# Tuning a nanobody against very short patch repair endonuclease

The starting design was a 119-residue nanobody modelled with all three CDRs against the bacterial very short patch repair endonuclease.

Target sequence: MTDNLTKKQRKHTMKQVRSKNTKPEWIVRRTVFRLGFRYRLHRKDLPGKPDLVFPGRKKIIFVHGCFWHQHQGCPASNRPASNTEYWNRKLDRNMERDQKNIEALENDGWRVLVIWECQIKDGEQLKTIIRDFFED

Starting nanobody: EVQLVESGGGVVQPGRSLRLSCAASGFTFRIYFMSWVRQAPGKGLEWIGDISFYGFTNYNPSLKSLVTISRDDSTNTLYLQMNSLRAEDTAIYYCAKTYVPRTLRAYLWGKGTLVTVSS

This is the structural model for those sequences.
Amino acid sequence: MTDNLTKKQRKHTMKQVRSKNTKPEWIVRRTVFRLGFRYRLHRKDLPGKPDLVFPGRKKIIFVHGCFWHQHQGCPASNRPASNTEYWNRKLDRNMERDQKNIEALENDGWRVLVIWECQIKDGEQLKTIIRDFFED
Amino acid sequence: EVQLVESGGGVVQPGRSLRLSCAASGFTFRIYFMSWVRQAPGKGLEWIGDISFYGFTNYNPSLKSLVTISRDDSTNTLYLQMNSLRAEDTAIYYCAKTYVPRTLRAYLWGKGTLVTVSS
């Protein structure tokens, strides 16, 4: 008989890996796939290294964390109360970089959607914005 | 039936204020960026500003002291308040639906409303 503890440890590890796959980018990928849209991942040659790329449709989806990318107006984007100089510089730089990357993509003819992590909690809303993006 | 309809334009004297409205229908207004763009006679499109679904606003730096953008998600209406109007503010004013801020690359445009600033 094989080591049952080893099997339980492997099952637990796979369960943890699958729970990590509920991250915003994976939820968006599944939603896009279920809606019938094919995408490519990790086009390193594009500004901002977009999360999902649709070459035949000339469309791009970024999946942004609300804190890291500073979703203006979102409670999750509140900045730390300490070490404010460091955090302001770092987060402001992220915002500037995001804006420049989106501008570069749009100037090259790409249509760009940013999906924020706070928008993913409502699955019907997520489907609506993705469907609208591809129908527009 | 998806549309944006601007209203509130007309002839107005310099120095006065004007509030433009944009009524949205046929889509879920509350989840999109909405923007105002204008085009003066013989000029290209000029981005005025936009507003996120959380109500955060971005403005063209050259206009930020003169304009205020707001939205009412309960009536699916976008607003542009313009103050201290000048002859150079004469333009067709458009509202637009966008997926990102600070862009002229809109996916739905209104037909525009003409504002003429003249004494």

Numbering is sequential along each chain, not by an antibody scheme. CDR1 rested on the target helix carrying Ile129 and Asp132, while CDR2 met the loop from His71 to Cys74. CDR3 lay across the strand around Val112, reaching the target's Glu106 and Asp136. All structures and effects described here come from computation, and none has been checked by experiment.

## Step 1: Y107Q

Tyr107 in CDR3, which lay against the target's Arg111 and Asp136, became glutamine. Predicted affinity fell sharply. Gln107 hydrogen-bonded to Asp136 but lost Arg111, so the new bond apparently did not make up for the ring.

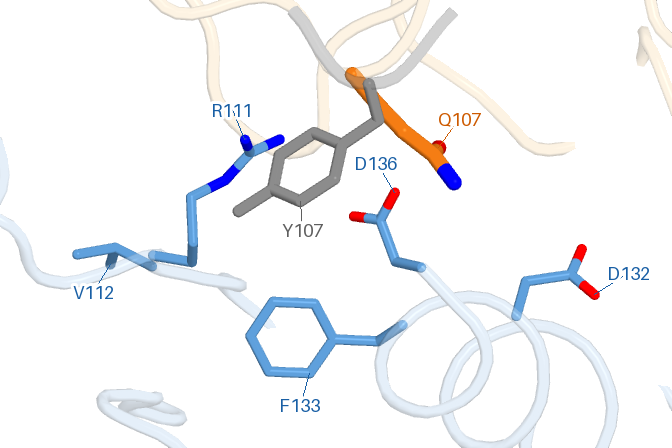
Y107Q near Arg111 and Asp136, with the old side chain gray, the new one orange and target residues blue. Here and below, any dashes link polar atoms that lie close in one sampled model; the text counts only contacts that most of the models share.

## Step 2: Y32W, Y99N, R102H

The binder's Tyr32 hydrogen-bonded to target Asp132, and its Arg102 grazed target Gln99. Tyr99 in CDR3 bonded to the target's Asp136 and the backbone of Asp132 and Phe133. Replacing all three was strongly disfavored by the calculation. No reliable pose emerged, and no single change could be blamed.

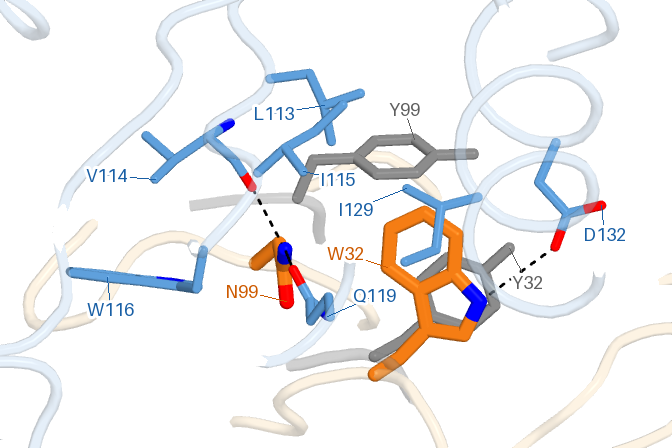
Y99N and Y32W beside target Leu113, Ile129 and Asp132.

## Step 3: F56L, Y99F, R102D

Here the binder's Tyr99 lost its hydrogen-bonding hydroxyl, peripheral Arg102 reversed charge, and Phe56, which touched target Gln72, became leucine. The variant ranked far worse. Its placement was too uncertain to explain why.

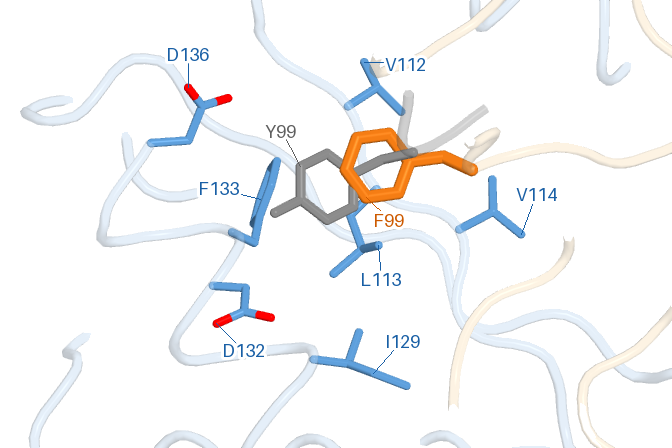
Y99F among target Leu113, Asp132, Phe133 and Asp136.

## Step 4: Y54R, R105Y

Tyr54 in CDR2 contacted the target's His71, Gly73, Cys74 and Cys118, while Arg105 in CDR3 bonded to the backbone of target Glu106. Swapping their identities was predicted to be highly deleterious. Without a dependable structure, the cause remained open.

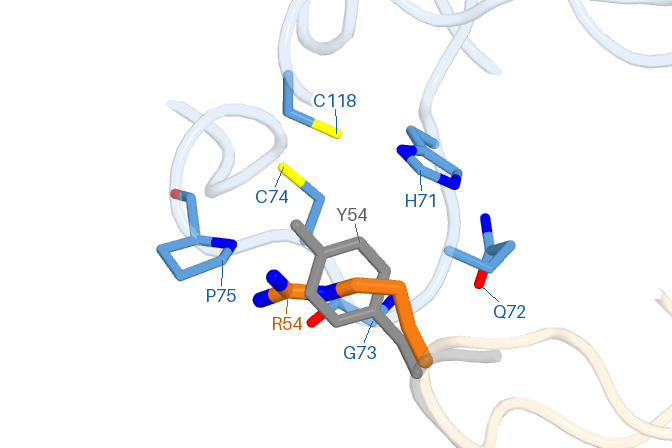
Y54R laid onto the earlier pose, near target His71, Gly73 and Cys118.

## Step 5: R102T

The binder's Arg102, only brushing target Gln99, became threonine. This was predicted to be neutral and was not kept. Thr102 made the same faint contact, suggesting that this side chain contributed little.

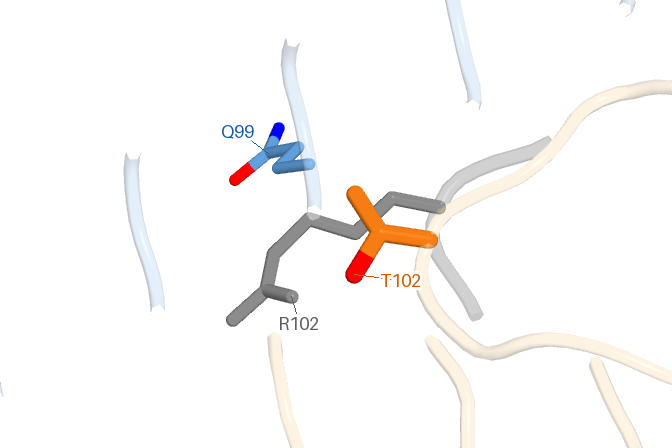
R102T next to target Gln99.

## Step 6: Y54N

Asparagine replaced the binder's Tyr54, whose ring lay against the target's His71 to Cys74 loop. Predicted affinity rose, and this became the working design. Asn54 still touched Gly73 and added a hydrogen bond to the backbone of Gln72, while binder Ile31, Phe56 and Val100 gained packing. A small amide may have suited the loop's exposed backbone in this setting.

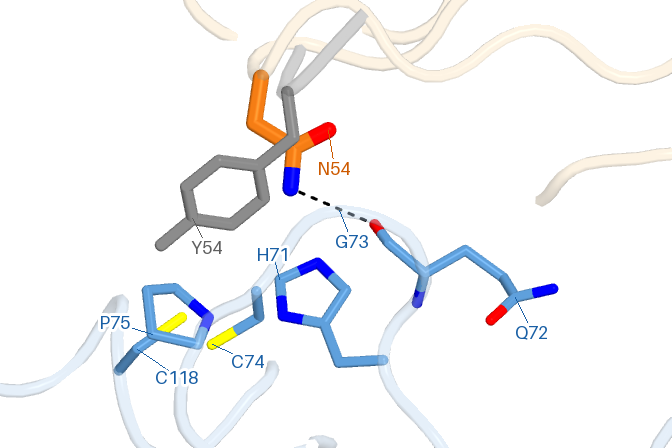
Y54N against target His71, Gln72, Gly73 and Cys74.

## Step 7: Y32I, V100E

The binder's Tyr32 bonded to target Asp132, and its Val100 sat among target Ile102, Val112, Leu113 and Val114. The double change ranked far worse and gave no trustworthy pose. A carboxylate on that hydrophobic patch was plausibly costly, though removing the tyrosine could also have mattered.

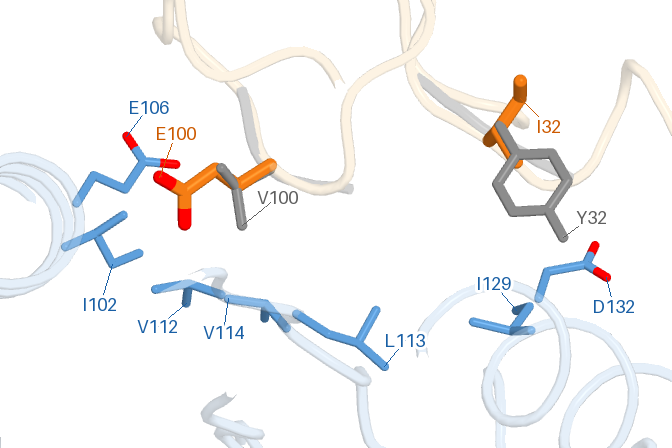
V100E and Y32I laid onto the earlier pose, with target Ile102, Val112 and Asp132.

## Step 8: R105K

Lysine replaced the binder's Arg105, which now simply leaned on target Glu106. The ranking hardly moved, and arginine stayed. Lys105 made the same contact, as might be expected of another long, positive side chain.

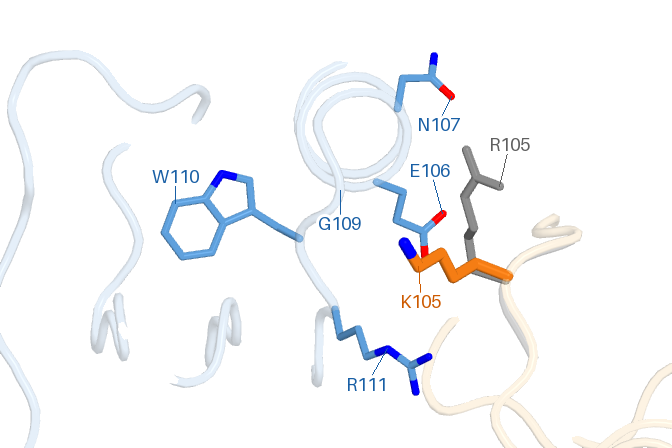
R105K near target Glu106 and Asn107.

## Step 9: Y107V

The binder's Tyr107, now hydrogen-bonded to target Arg111 and touching Phe133 and Asp136, became valine. The calculation disfavored this. Val107 retained only packing against Arg111, and binder Tyr99 lost its bond to the Phe133 backbone. The cost may therefore have included disturbing a neighbor.

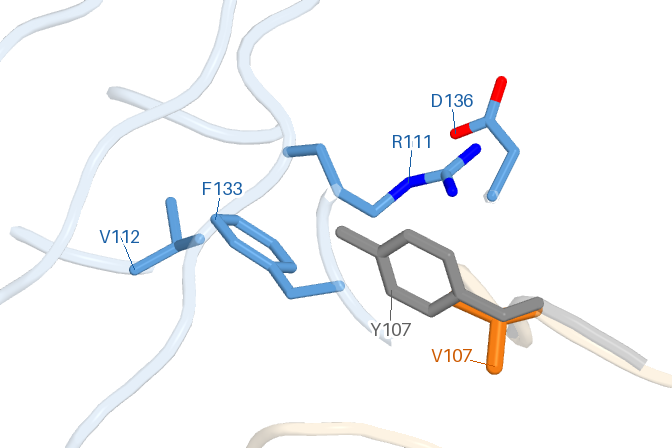
Y107V beside target Arg111, Phe133 and Asp136.

## Step 10: Y99F

This change removed only the hydroxyl of binder Tyr99, a residue bonded to target Asp136 and the backbone of Asp132 and Phe133. Predicted affinity fell. Phe99 still packed against the target, but those bonds vanished, as did the salt bridge from binder Lys97 to Asp136. The hydroxyl probably organized this polar cluster at the end of the helix.

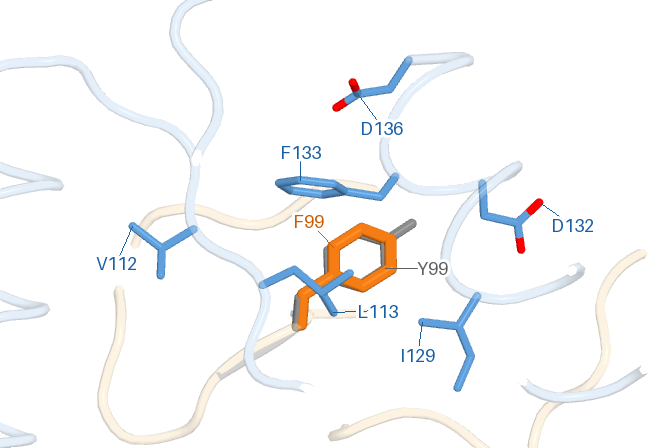
Y99F with target Asp132, Phe133 and Asp136.

## Step 11: F53P, R105L, Y107G

The binder's Phe53 touched target His71, Trp116 and Gln119. In CDR3, Arg105 met target Glu106, and Tyr107 met target Arg111, Phe133 and Asp136. Changing all three was predicted to be beneficial, and they entered the working design.

Pro53 had no stable contact, Leu105 stayed on Glu106, and Gly107 scarcely reached the target. Elsewhere, binder Asn58 gained a hydrogen bond to target Gln72, binder Lys97 a salt bridge to Asp132, and binder Tyr32 packing on Ile129. Trimming bulk may have let the loops settle differently, but no one change could be credited.

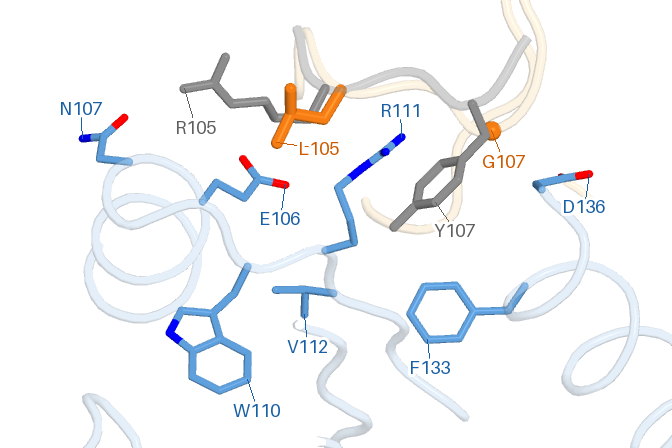
Y107G and R105L near target Glu106, Arg111 and Asp136.

## Step 12: N54Y, Y99F, V100G

On the binder, Asn54 bonded to the backbone of target Gly73, Tyr99 held the helix end, and Val100 covered the hydrophobic patch. Replacing them together sent predicted affinity steeply down. No clear pose was found, though stripping two central CDR3 interactions was a plausible cause.

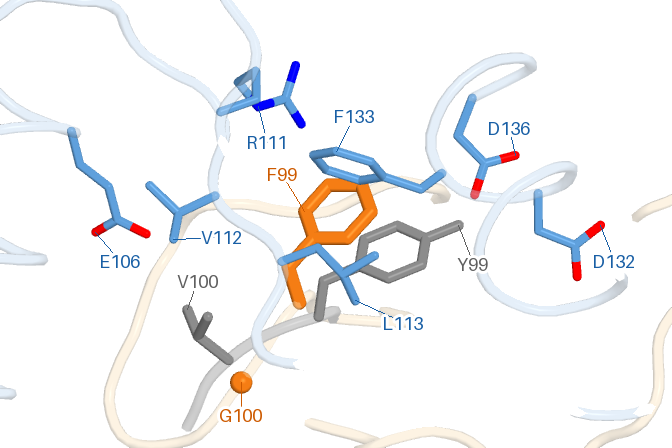
Y99F and V100G laid onto the earlier pose, by target Val112, Leu113 and Asp136.

## Step 13: F56L, Y99F, L105K

The binder's Phe56, Tyr99 and Leu105 contacted target Gln72, the Asp136 region and Glu106, respectively. This combination ranked far worse. Leu56 kept Gln72, while Lys105 shifted to target Arg111. Phe99 again lacked the tyrosine's hydrogen bonds, and binder Lys97 again lost Asp136. That echo of step 10 probably explained part of the drop.

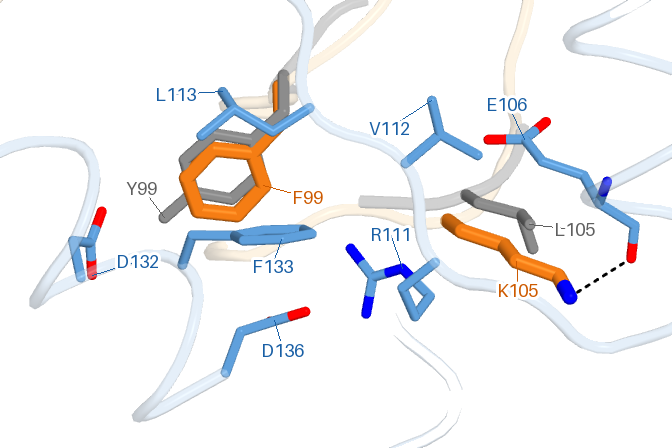
Y99F and L105K with target Glu106, Arg111 and Asp136.

## Step 14: Y99M, V100I

The binder's Tyr99 and Val100 together covered the target's Val112 to Val114 stretch and the nearby helix end. Their replacement was strongly disfavored by the calculation, leaving no credible pose. Methionine could not supply the hydroxyl's bonds, but the effect of the larger isoleucine was not isolated.

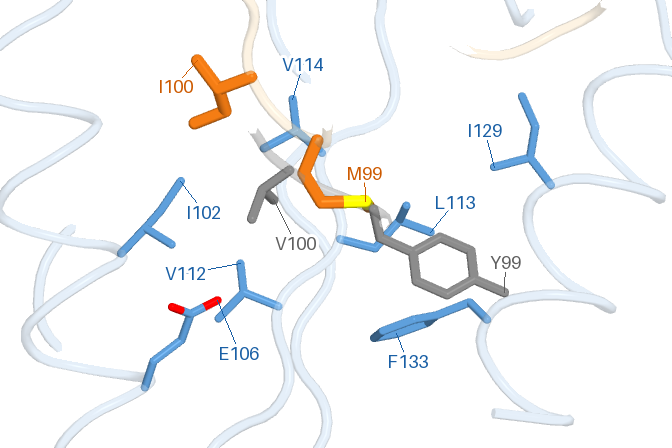
Y99M and V100I among target Ile102, Leu113 and Phe133.

## Step 15: F33Y, L105R

Phe33 in CDR1 had no lasting target contact, and Leu105 in CDR3 rested on target Glu106. The pair ranked better and was carried forward. The restored Arg105 hydrogen-bonded to the Glu106 backbone, while Tyr33 just reached target Trp116. That bond, with a positive charge near the glutamate, offered a likely reason, although either change could have contributed.

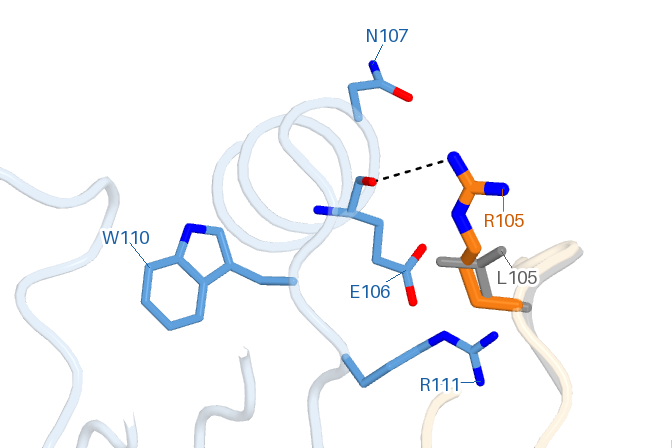
L105R beside target Glu106, Asn107 and Arg111.

## Step 16: N54Y

The binder's Asn54, now bonded to the backbone of target Gln72 and Gly73, reverted to tyrosine. Predicted affinity was essentially unchanged, so asparagine remained. Tyr54 traded those bonds for packing on target His71, Gly73, Cys74 and Pro75. Asparagine's advantage in step 6 apparently depended on the surrounding sequence.

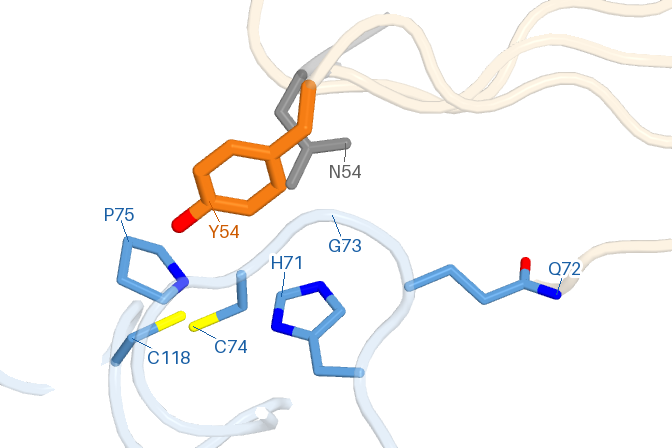
N54Y along the target loop from His71 to Pro75.

## Step 17: Y32L, F56R, K97R

The binder's Tyr32 bonded to target Asp132, its Phe56 touched Gln72, and its Lys97 paired with Asp136. Changing the three was predicted to be severely deleterious. The variant could not be placed reliably, so contacts offered no explanation.

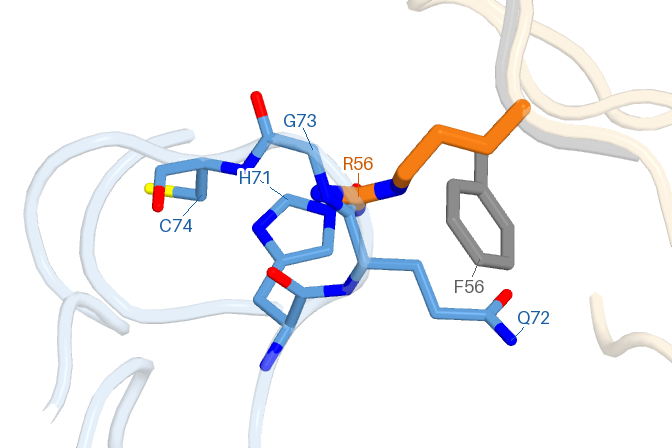
F56R laid onto the earlier pose, near target Gln72 and Gly73.

## What the predictions favor

The best design came from step 15. It carried F33Y, F53P, Y54N and Y107G, ranked far better than the start, and had a confidently predicted interface.

Final nanobody: EVQLVESGGGVVQPGRSLRLSCAASGFTFRIYYMSWVRQAPGKGLEWIGDISPNGFTNYNPSLKSLVTISRDDSTNTLYLQMNSLRAEDTAIYYCAKTYVPRTLRAGLWGKGTLVTVSS

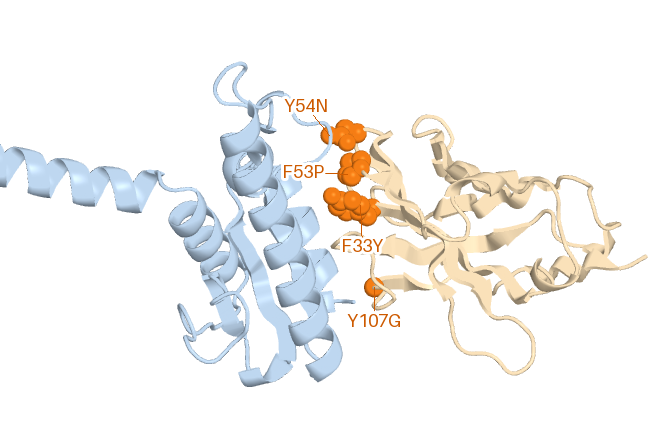
The final complex, with the target pale blue, the binder pale orange and side chains that differ from the start as orange spheres.

The predictions favored an interface centered on CDR3. The clearest requirement was Tyr99, with a ring for target Leu113 and Phe133 and a hydroxyl for the helix end. Around it, the binder used a compact hydrophobic Val100 on the strand, a positive Lys97 at target Asp136, and Thr103 and a long side chain at 105 against target Glu106. In CDR1, Ile31 and Tyr32 covered target Ile129, with the tyrosine also bonding to Asp132. In CDR2, Phe56 and either Asn54 or Tyr54 met the target loop.

Binder position 102 tolerated threonine, and 105 tolerated lysine. Glutamine and valine at 107 were disfavored, and glycine there was favored as part of a combination but never tried alone. Above all, the predictions argued against replacing Tyr99. They also suggested keeping Tyr32, Phe56, Lys97 and Val100, though these were only ever changed alongside other residues.